Q: What is the target, and where does the binder sit?

A: It is a bacterial protein containing an aspartyl/asparaginyl/proline hydroxylase domain. The binder, a nanobody, starts against a largely hydrophobic patch of strands and loops. All structures and outcomes here are computed, not measured.

Q: Here are the sequences, each numbered sequentially, with no antibody numbering scheme.

Target: MQRNIVEYENSEQNDSPNLFMFVHLFYSNAIVTPHDGKELWGIGHPCSPHFGKMLPILQKLDIKSLIRVKANLYPYSGETLHEHGMHTDYEFPHYAALLSLNTCDGYTKLEDCTKVESIANRVVIFDASLKHCSTTTTSDFARINININYL

Starting nanobody: QVQLQESGGGLVQAGGSLRLSCAKSGRDDDILLMGWFRQAPGKEREFVAAILWEEGITNYADSVKGRFTILRDKGMNTAYLQMNSLEPEDTAVYYCAAMVFRPEIGTYKTFWGQGTQVTVSS

Structure prediction before any mutation:
């Protein structure tokens, strides 16, 4: 039921306390740095003893190649809902399936500026090589989702 | 159901200390995080502190860093907020919150305590 959460803040260029998030990594196509210092890509592996809990949704998505599965936590931000910066997950064409684990006023904003609300058990599937962003929440303690990147 | 029992509030002089407790009861409870919010009269509810339950990683509002410490006792399902060097501006109702996995629904839900008054006199 635990573990392997990787904590980070968005950027020191944004000193707002409302622009950070926490992550838990279930599966990563990790960068393996061999002794010679060169990075190897394309080696995927589970990173969490809880990865097996993801299998039911992964099976429904008809995934050909799994890239990354991570949980995200975006904290409460008071009166103002904050959008994080627009980004891509990876530059190559791929999908994201974003599973919301609670209902709140936060959303995912897609490249066409469509806002998809966080509703518990909703999955939004989109081209994650196109710019998109997430938000904080003003209606709950945190906004929780799972991002599944795949081919 | 999940219930949060809060205690430890009261009246204290400026420069003093208080320790809040929040005990969670319930048997099917994977706690993701626990923490405190506070609300002074006429103001918006404000984040104070949170702790990721399994990892023990903490986060604090800037206004309380260095003065407040959040701690957990996983065996007792209890969080504590140690509040030192209290100032009159810390006067508020303090609400415990816990974000808990609900296995029957498969999602997270936040539960709130009823609030504990903290009053800091000059």
């Amino acid at each position: 039921m635990q573990r392997n959460i990787v904590e980070y803040e968005n950027s020191e260029q944004n000193d707002s306390p409302n622009l950070f998030m926490f992550v838990h990594l279930f599966y990563s196509n990790a960068i393996v740095t061999p002794h010679d210092g060169k990075e190897l890509w394309g080696i995927g592996h589970p990173c969490s003893p809880h990865f097996g809990k993801m299998l039911p949704i992964l099976q429904k998505l008809d995934i050909k190649s799994l890239i990354r599965v991570k949980a995200n936590l975006y904290p409460y931000s008071g009166e103002t809902l904050h959008e994080h910066g627009m980004h891509t997950d990876y530059e190559f064409p791929h999908y994201a399936a974003l599973l919301s684990l609670n209902t709140c006023d936060g959303y995912t904003k897609l490249e066409d500026c469509t806002k998809v609300e966080s509703i518990a058990n909703r999955v939004v599937i989109f081209d994650a090589s196109l710019k998109h962003c997430s938000t904080t929440t003003t209606s709950d303690f945190a906004r929780i989702n799972i991002n599944i990147n795949y081919l | 159901q999940v219930q949060l029992q809060e205690s430890g509030g009261g009246l204290v002089q400026a420069g003093g200390s208080l320790r809040l407790s929040c005990a969670k009861s319930g048997r099917d409870d994977d706690i993701l995080l626990m923490g405190w919010f506070r609300q002074a009269p006429g103001k918006e509810r404000e984040f104070v502190a949170a702790i990721l339950w399994e990892e023990g990683i903490t986060n604090y509002a800037d206004s309380v860093k260095g003065r407040f410490t959040i701690l957990r006792d996983k065996g007792m399902n209890t969080a504590y907020l140690q509040m030192n060097s209290l100032e009159p501006e810390d006067t508020a109702v303090y609400y415990c919150a816990a974000m808990v996995f609900r296995p029957e629904i498969g999602t997270y839900k936040t539960f709130w305590g009823q609030g504990t008054q903290v009053t800091v006199s000059s």

The starting nanobody is the current lead. Substituting A50->V in its CDR2, along with N59->F, would impair predicted recognition. True?

A: True, and severely. In the lead, A50 rests against target F141 and N59 against target F20. The mutant cannot be placed reliably, and the two effects cannot be separated here.

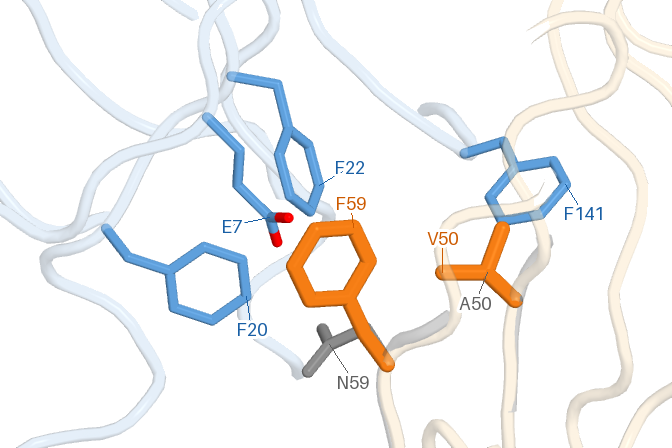
A50->V and N59->F overlaid on the earlier pose near target F20, F22 and F141, with old side chains gray, new ones orange and target residues blue. Throughout, dashed lines are the polar contacts of just the one model drawn; a bond that most other predictions lack is treated as absent in the text.

Q: Is the CDR1 mutant D29->S a stronger or weaker predicted binder than the current lead?

A: Neither, about on par. Neither aspartate nor serine keeps a steady contact with the target, which may explain the indifference. The lead stays.

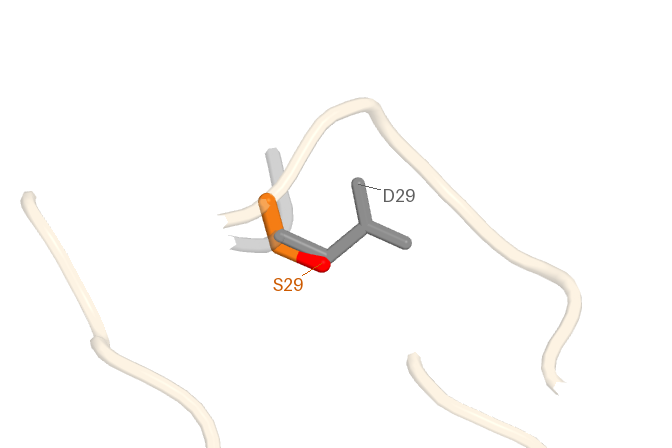
D29->S, with no target residue close enough to draw.

Q: If E54->F in CDR2 and T107->L in CDR3 were the only differences, would predicted binding remain the same?

A: No, it would decrease. E54 lies against target Q2, whereas phenylalanine only grazes target R3. Leucine keeps threonine's contacts with target L101 and A120 and adds N121, but the pose shifts and binder N59 leaves target F20. Neither substitution can be singled out.

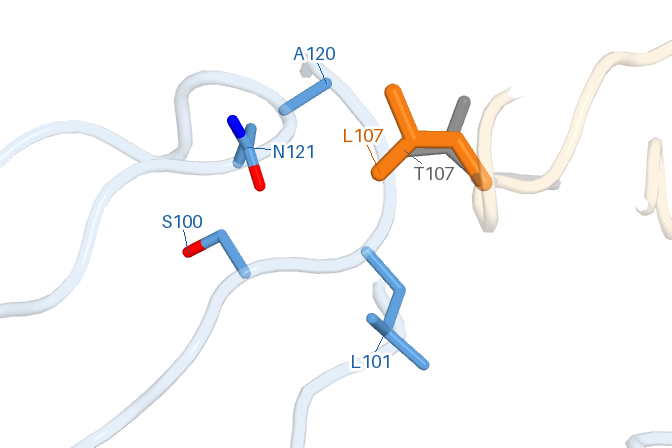
T107->L beside target L101, A120 and N121.

Q: Is a mutant with G35->Y in CDR1 and E55->I in CDR2 likely to gain or lose predicted affinity?

A: Likely to lose a great deal. G35 just brushes target F141, and E55 skims target R3 and N4. With both replaced, no dependable pose emerges.

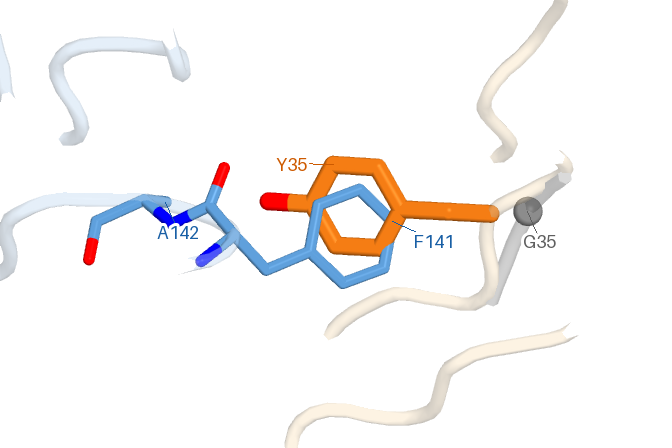
G35->Y overlaid on the earlier pose near target F141 and A142.

Q: G35->Q alone would impair predicted recognition. True?

A: True, drastically, and again the placement is uncertain. Glycine has no side chain, so it probably leaves room that target F141 needs. Crowding would fit the tyrosine mutant too.

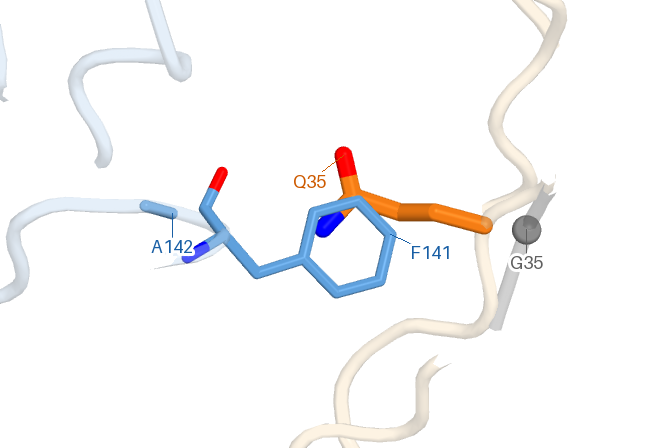
G35->Q overlaid on the earlier pose near target F141 and A142.

Q: Is the CDR3 mutant G106->F a stronger or weaker predicted binder?

A: Stronger. Glycine hardly reaches target L101 and N121, while phenylalanine nestles against target I57, L99 and L101. Covering these aliphatic side chains with a nonpolar ring plausibly supplies the gain. The pose also shifts, taking binder E44 away from the like-charged target E79. This mutant becomes the current lead.

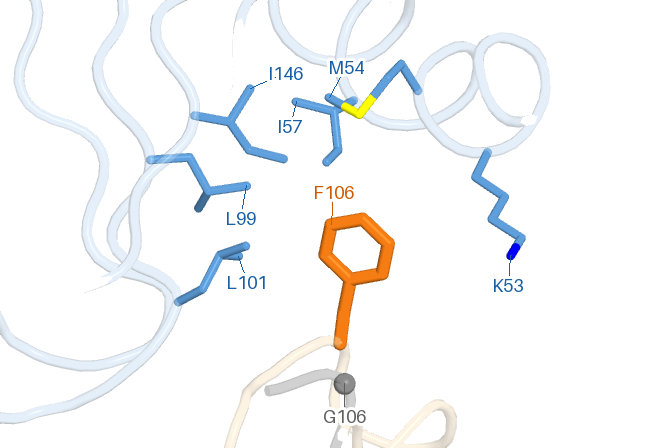
G106->F among target M54, I57, L99, L101 and I146.

Q: If N59->S were the only difference from the current lead, would predicted binding remain the same?

A: Yes, roughly. Asparagine now only grazes target F20, and so does serine. The pose moves and binder T107 loses target A120, apparently at little cost. The lead keeps N59.

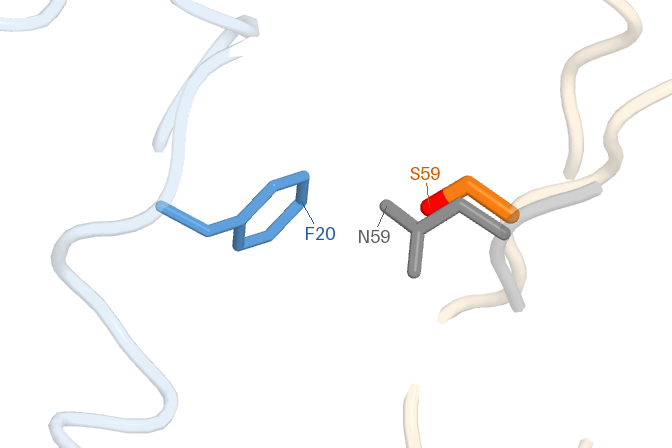
N59->S beside target F20.

Q: Is a CDR3 mutant with M99->D and Y108->L likely to gain or lose predicted affinity?

A: Likely to lose heavily. M99 lies against target N102, F141, A142 and I144. Aspartate gives that up and brings a negative charge near target D140. Leucine preserves Y108's backbone hydrogen bond to target L101 and its packing with L101 and I144. That makes aspartate the likelier cause, though the pose shifts and the pair is not separated.

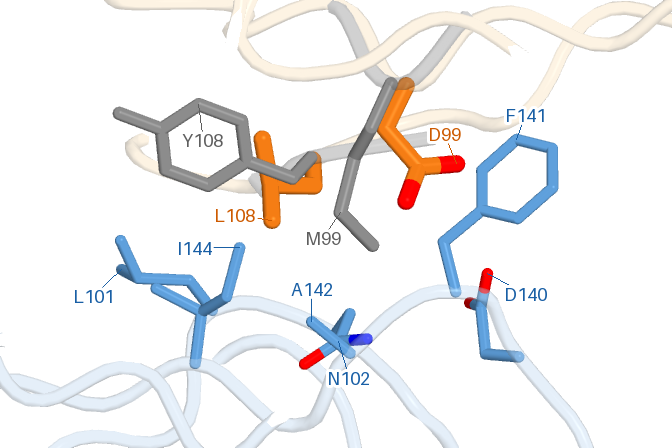
M99->D and Y108->L near target L101, D140, F141 and I144.

Q: I105->Y in CDR3 would impair predicted recognition. True?

A: Not true; it stays about steady, despite a shift in pose. Either side chain makes only glancing contact with target N121, so the ring seems to find nothing to cover. The lead is unchanged.

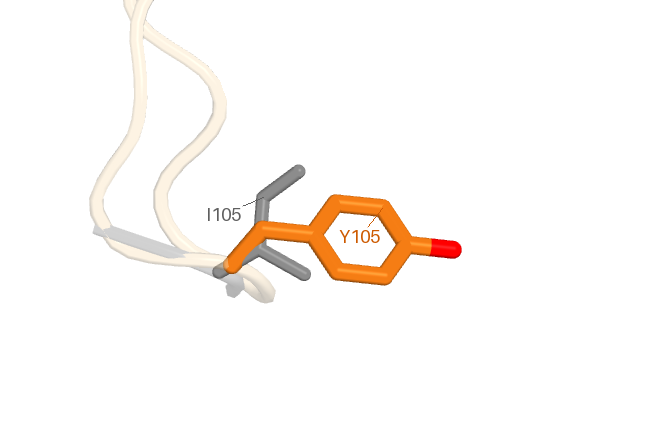
I105->Y, with no target residue close enough to draw.

Q: Is the CDR3 mutant with F106->P and T110->R a stronger or weaker predicted binder?

A: Far weaker, with no trustworthy pose. Proline removes the ring lying on target I57, L99 and L101. Arginine replaces a threonine that hydrogen-bonds to target D140 and touches F141. Either loss could matter, and offering a positive charge near D140 does not rescue the pair.

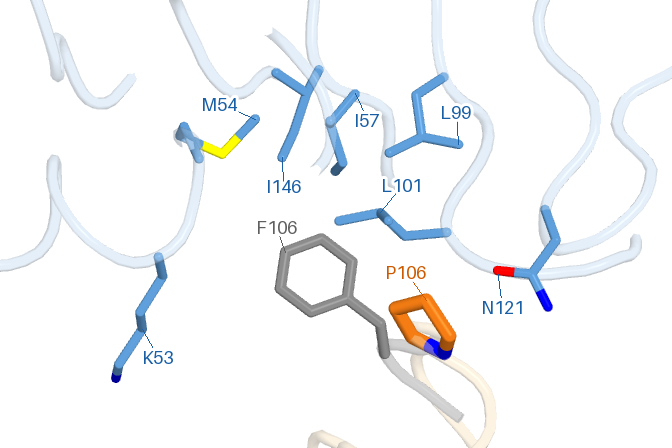
F106->P overlaid on the earlier pose near target I57, L99 and L101.

Q: If E54->S and the CDR3 substitution A97->Y were the only differences, would predicted binding remain the same?

A: No, it would fall sharply, and the mutant finds no settled position. E54 only skims target Q2 and N4, whereas A97 sits directly against target F141. Crowding by tyrosine is a reasonable suspicion, but this pair cannot prove it.

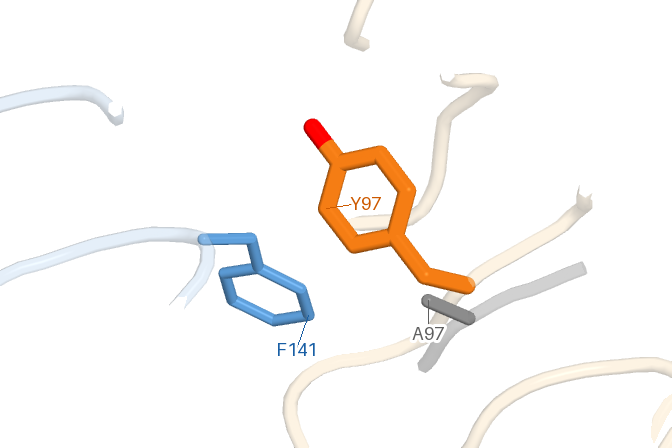
A97->Y beside target F141.

Q: Is a mutant with L32->F in CDR1 and T107->H likely to gain or lose predicted affinity?

A: Likely to lose a lot. L32 touches target L73 and I144, while phenylalanine keeps only L73. Histidine retains target L101 and A120 and adds a hydrogen bond to the backbone of N121. The pose shifts, and binder M99 loses target A142. A new hydrogen bond evidently need not mean a better design.

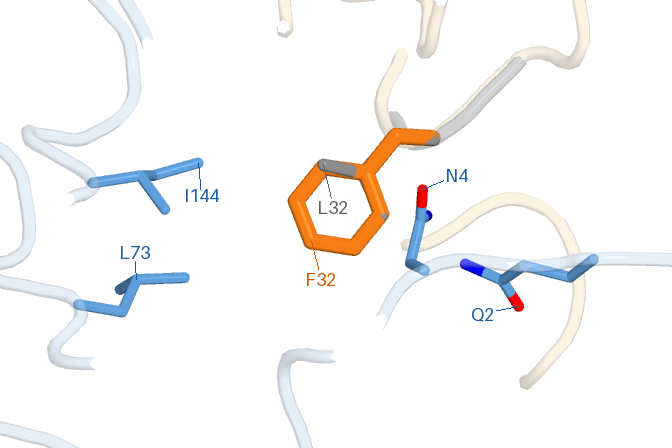
L32->F near target L73 and I144, with the old binder overlaid on the new pose.

Q: Y108->R would impair predicted recognition. True?

A: True, severely, with no reliable placement. Tyrosine lies against target L101 and I144 while its backbone pairs with that of L101. Arginine could in principle make the same backbone bond, so the likely problem is a charged side chain on a nonpolar surface.

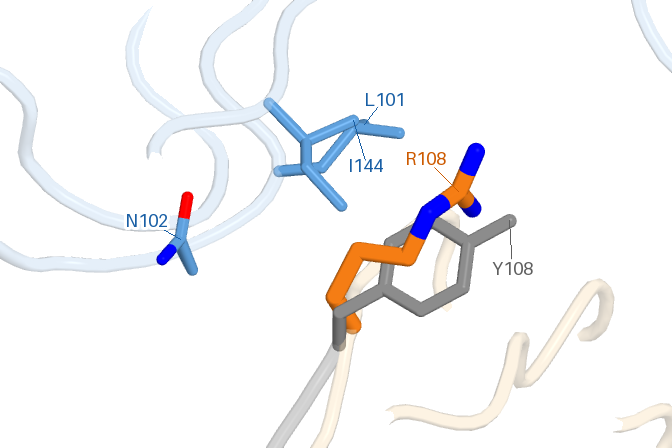
Y108->R near target L101, N102 and I144.

Q: Is the CDR1 mutant with D28->T and I31->V a stronger or weaker predicted binder?

A: Stronger, although neither position holds a steady target contact before or after. The pose shifts: framework F37 trades target Y76 for S139 and D140, binder L32 leaves target L73 and I144, and binder E46 nears the like-charged target E79. These contacts do not clearly explain the gain. Both substitutions join F106 in the current lead.

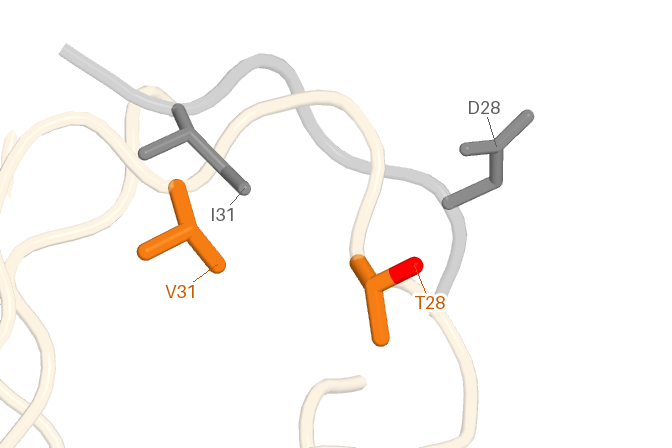
D28->T and I31->V, with no target residue close enough to draw.

Q: If M99->Y were the only difference, would predicted binding remain the same?

A: No, it would drop steeply, leaving no credible pose. In this lead, methionine lies against target I144. Its slim, flexible, uncharged chain may fit where a rigid ring or a charged aspartate does not.

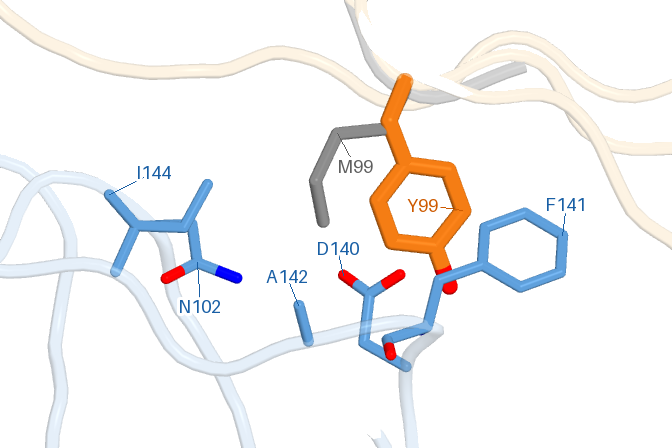
M99->Y overlaid on the earlier pose near target D140, F141 and I144.

Q: Is A50->V alone likely to gain or lose predicted affinity?

A: Likely to lose substantially. Valine touches target F141 as alanine does, and the only contact lost is between binder F37 and target S139. The branched side chain may be too large for a snug space. It could also account for the first mutant's loss, although that arose in a different background.

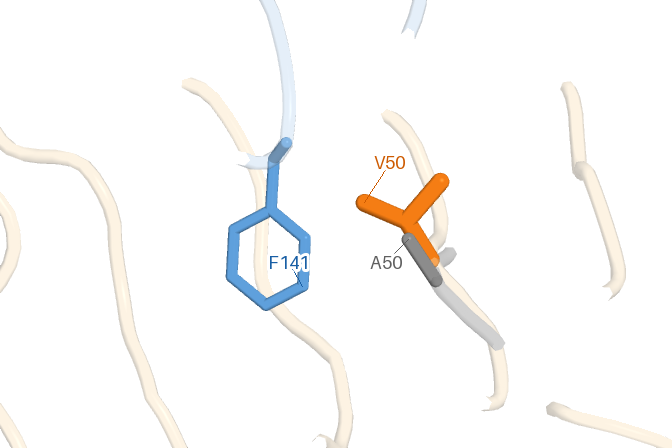
A50->V beside target F141.

Q: A97->T would impair predicted recognition. True?

A: True, greatly. Threonine still meets target F141, and binder F37 again loses target S139. So small a contact change says little, but together with the tyrosine mutant it suggests there is little room for more than a methyl group.

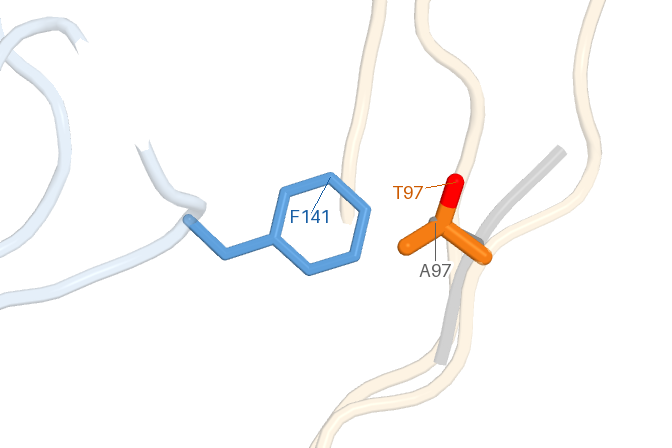
A97->T beside target F141.

Q: Is the CDR2 mutant L52->F a stronger or weaker predicted binder?

A: Stronger. Leucine, which touches target F22 in the starting design, has no steady contact in the current lead. Phenylalanine reaches both F22 and L73 on the target, probably because its longer ring spans the gap to these nonpolar side chains. It is carried forward.

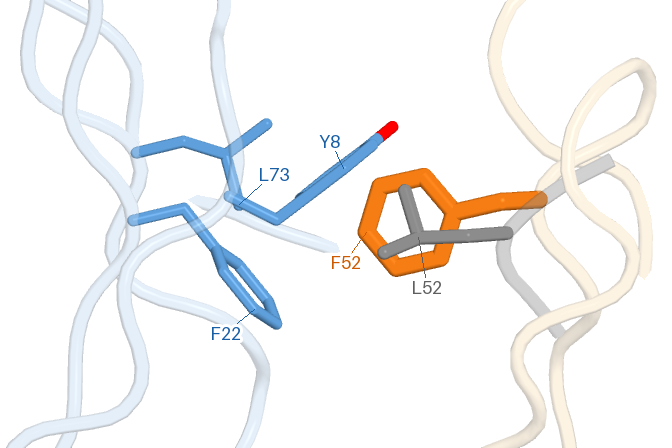
L52->F near target Y8, F22 and L73.

Q: Which design is best overall?

A: The one combining D28->T, I31->V, L52->F and G106->F. It is predicted to bind far better than the starting nanobody, with a confidently modelled interface.

Final nanobody: QVQLQESGGGLVQAGGSLRLSCAKSGRTDDVLLMGWFRQAPGKEREFVAAIFWEEGITNYADSVKGRFTILRDKGMNTAYLQMNSLEPEDTAVYYCAAMVFRPEIFTYKTFWGQGTQVTVSS

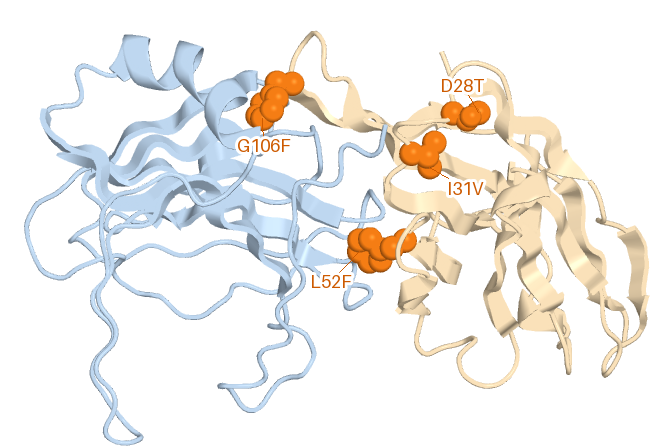
The final complex, with the target pale blue, the binder pale orange and side chains that differ from the start as orange spheres.

Q: What does this target want from a binder?

A: The predictions favor a close-fitting cradle for target F141, formed by binder L33, F37, F47, A50 and A97. Keep alanine at 50 and 97 and glycine at 35, since every enlargement tried there fares much worse.

They favor aromatic rings where nonpolar target surface lies within reach. In the final model, binder F106 covers target M54, L99, L101 and I146, and binder F52 covers target F22 and L73. Binder Y108 and M99 both meet target I144, with Y108 also pairing with the backbone of target L101.

Polar contacts complete the modelled interface. Binder T110 hydrogen-bonds to target D140, binder N59 to the backbone of target Y76, and binder D30 forms a salt bridge with target R3, though none is shown to be essential. Binder positions 29, 59 and 105 tolerate the single substitutions tried, and T28 with V31 is favored as a pair.

The predictions argue against arginine at binder position 108, a bulky ring at 99, and probably a negative charge at 99 near target D140. Above all, they disfavor extra bulk around target F141.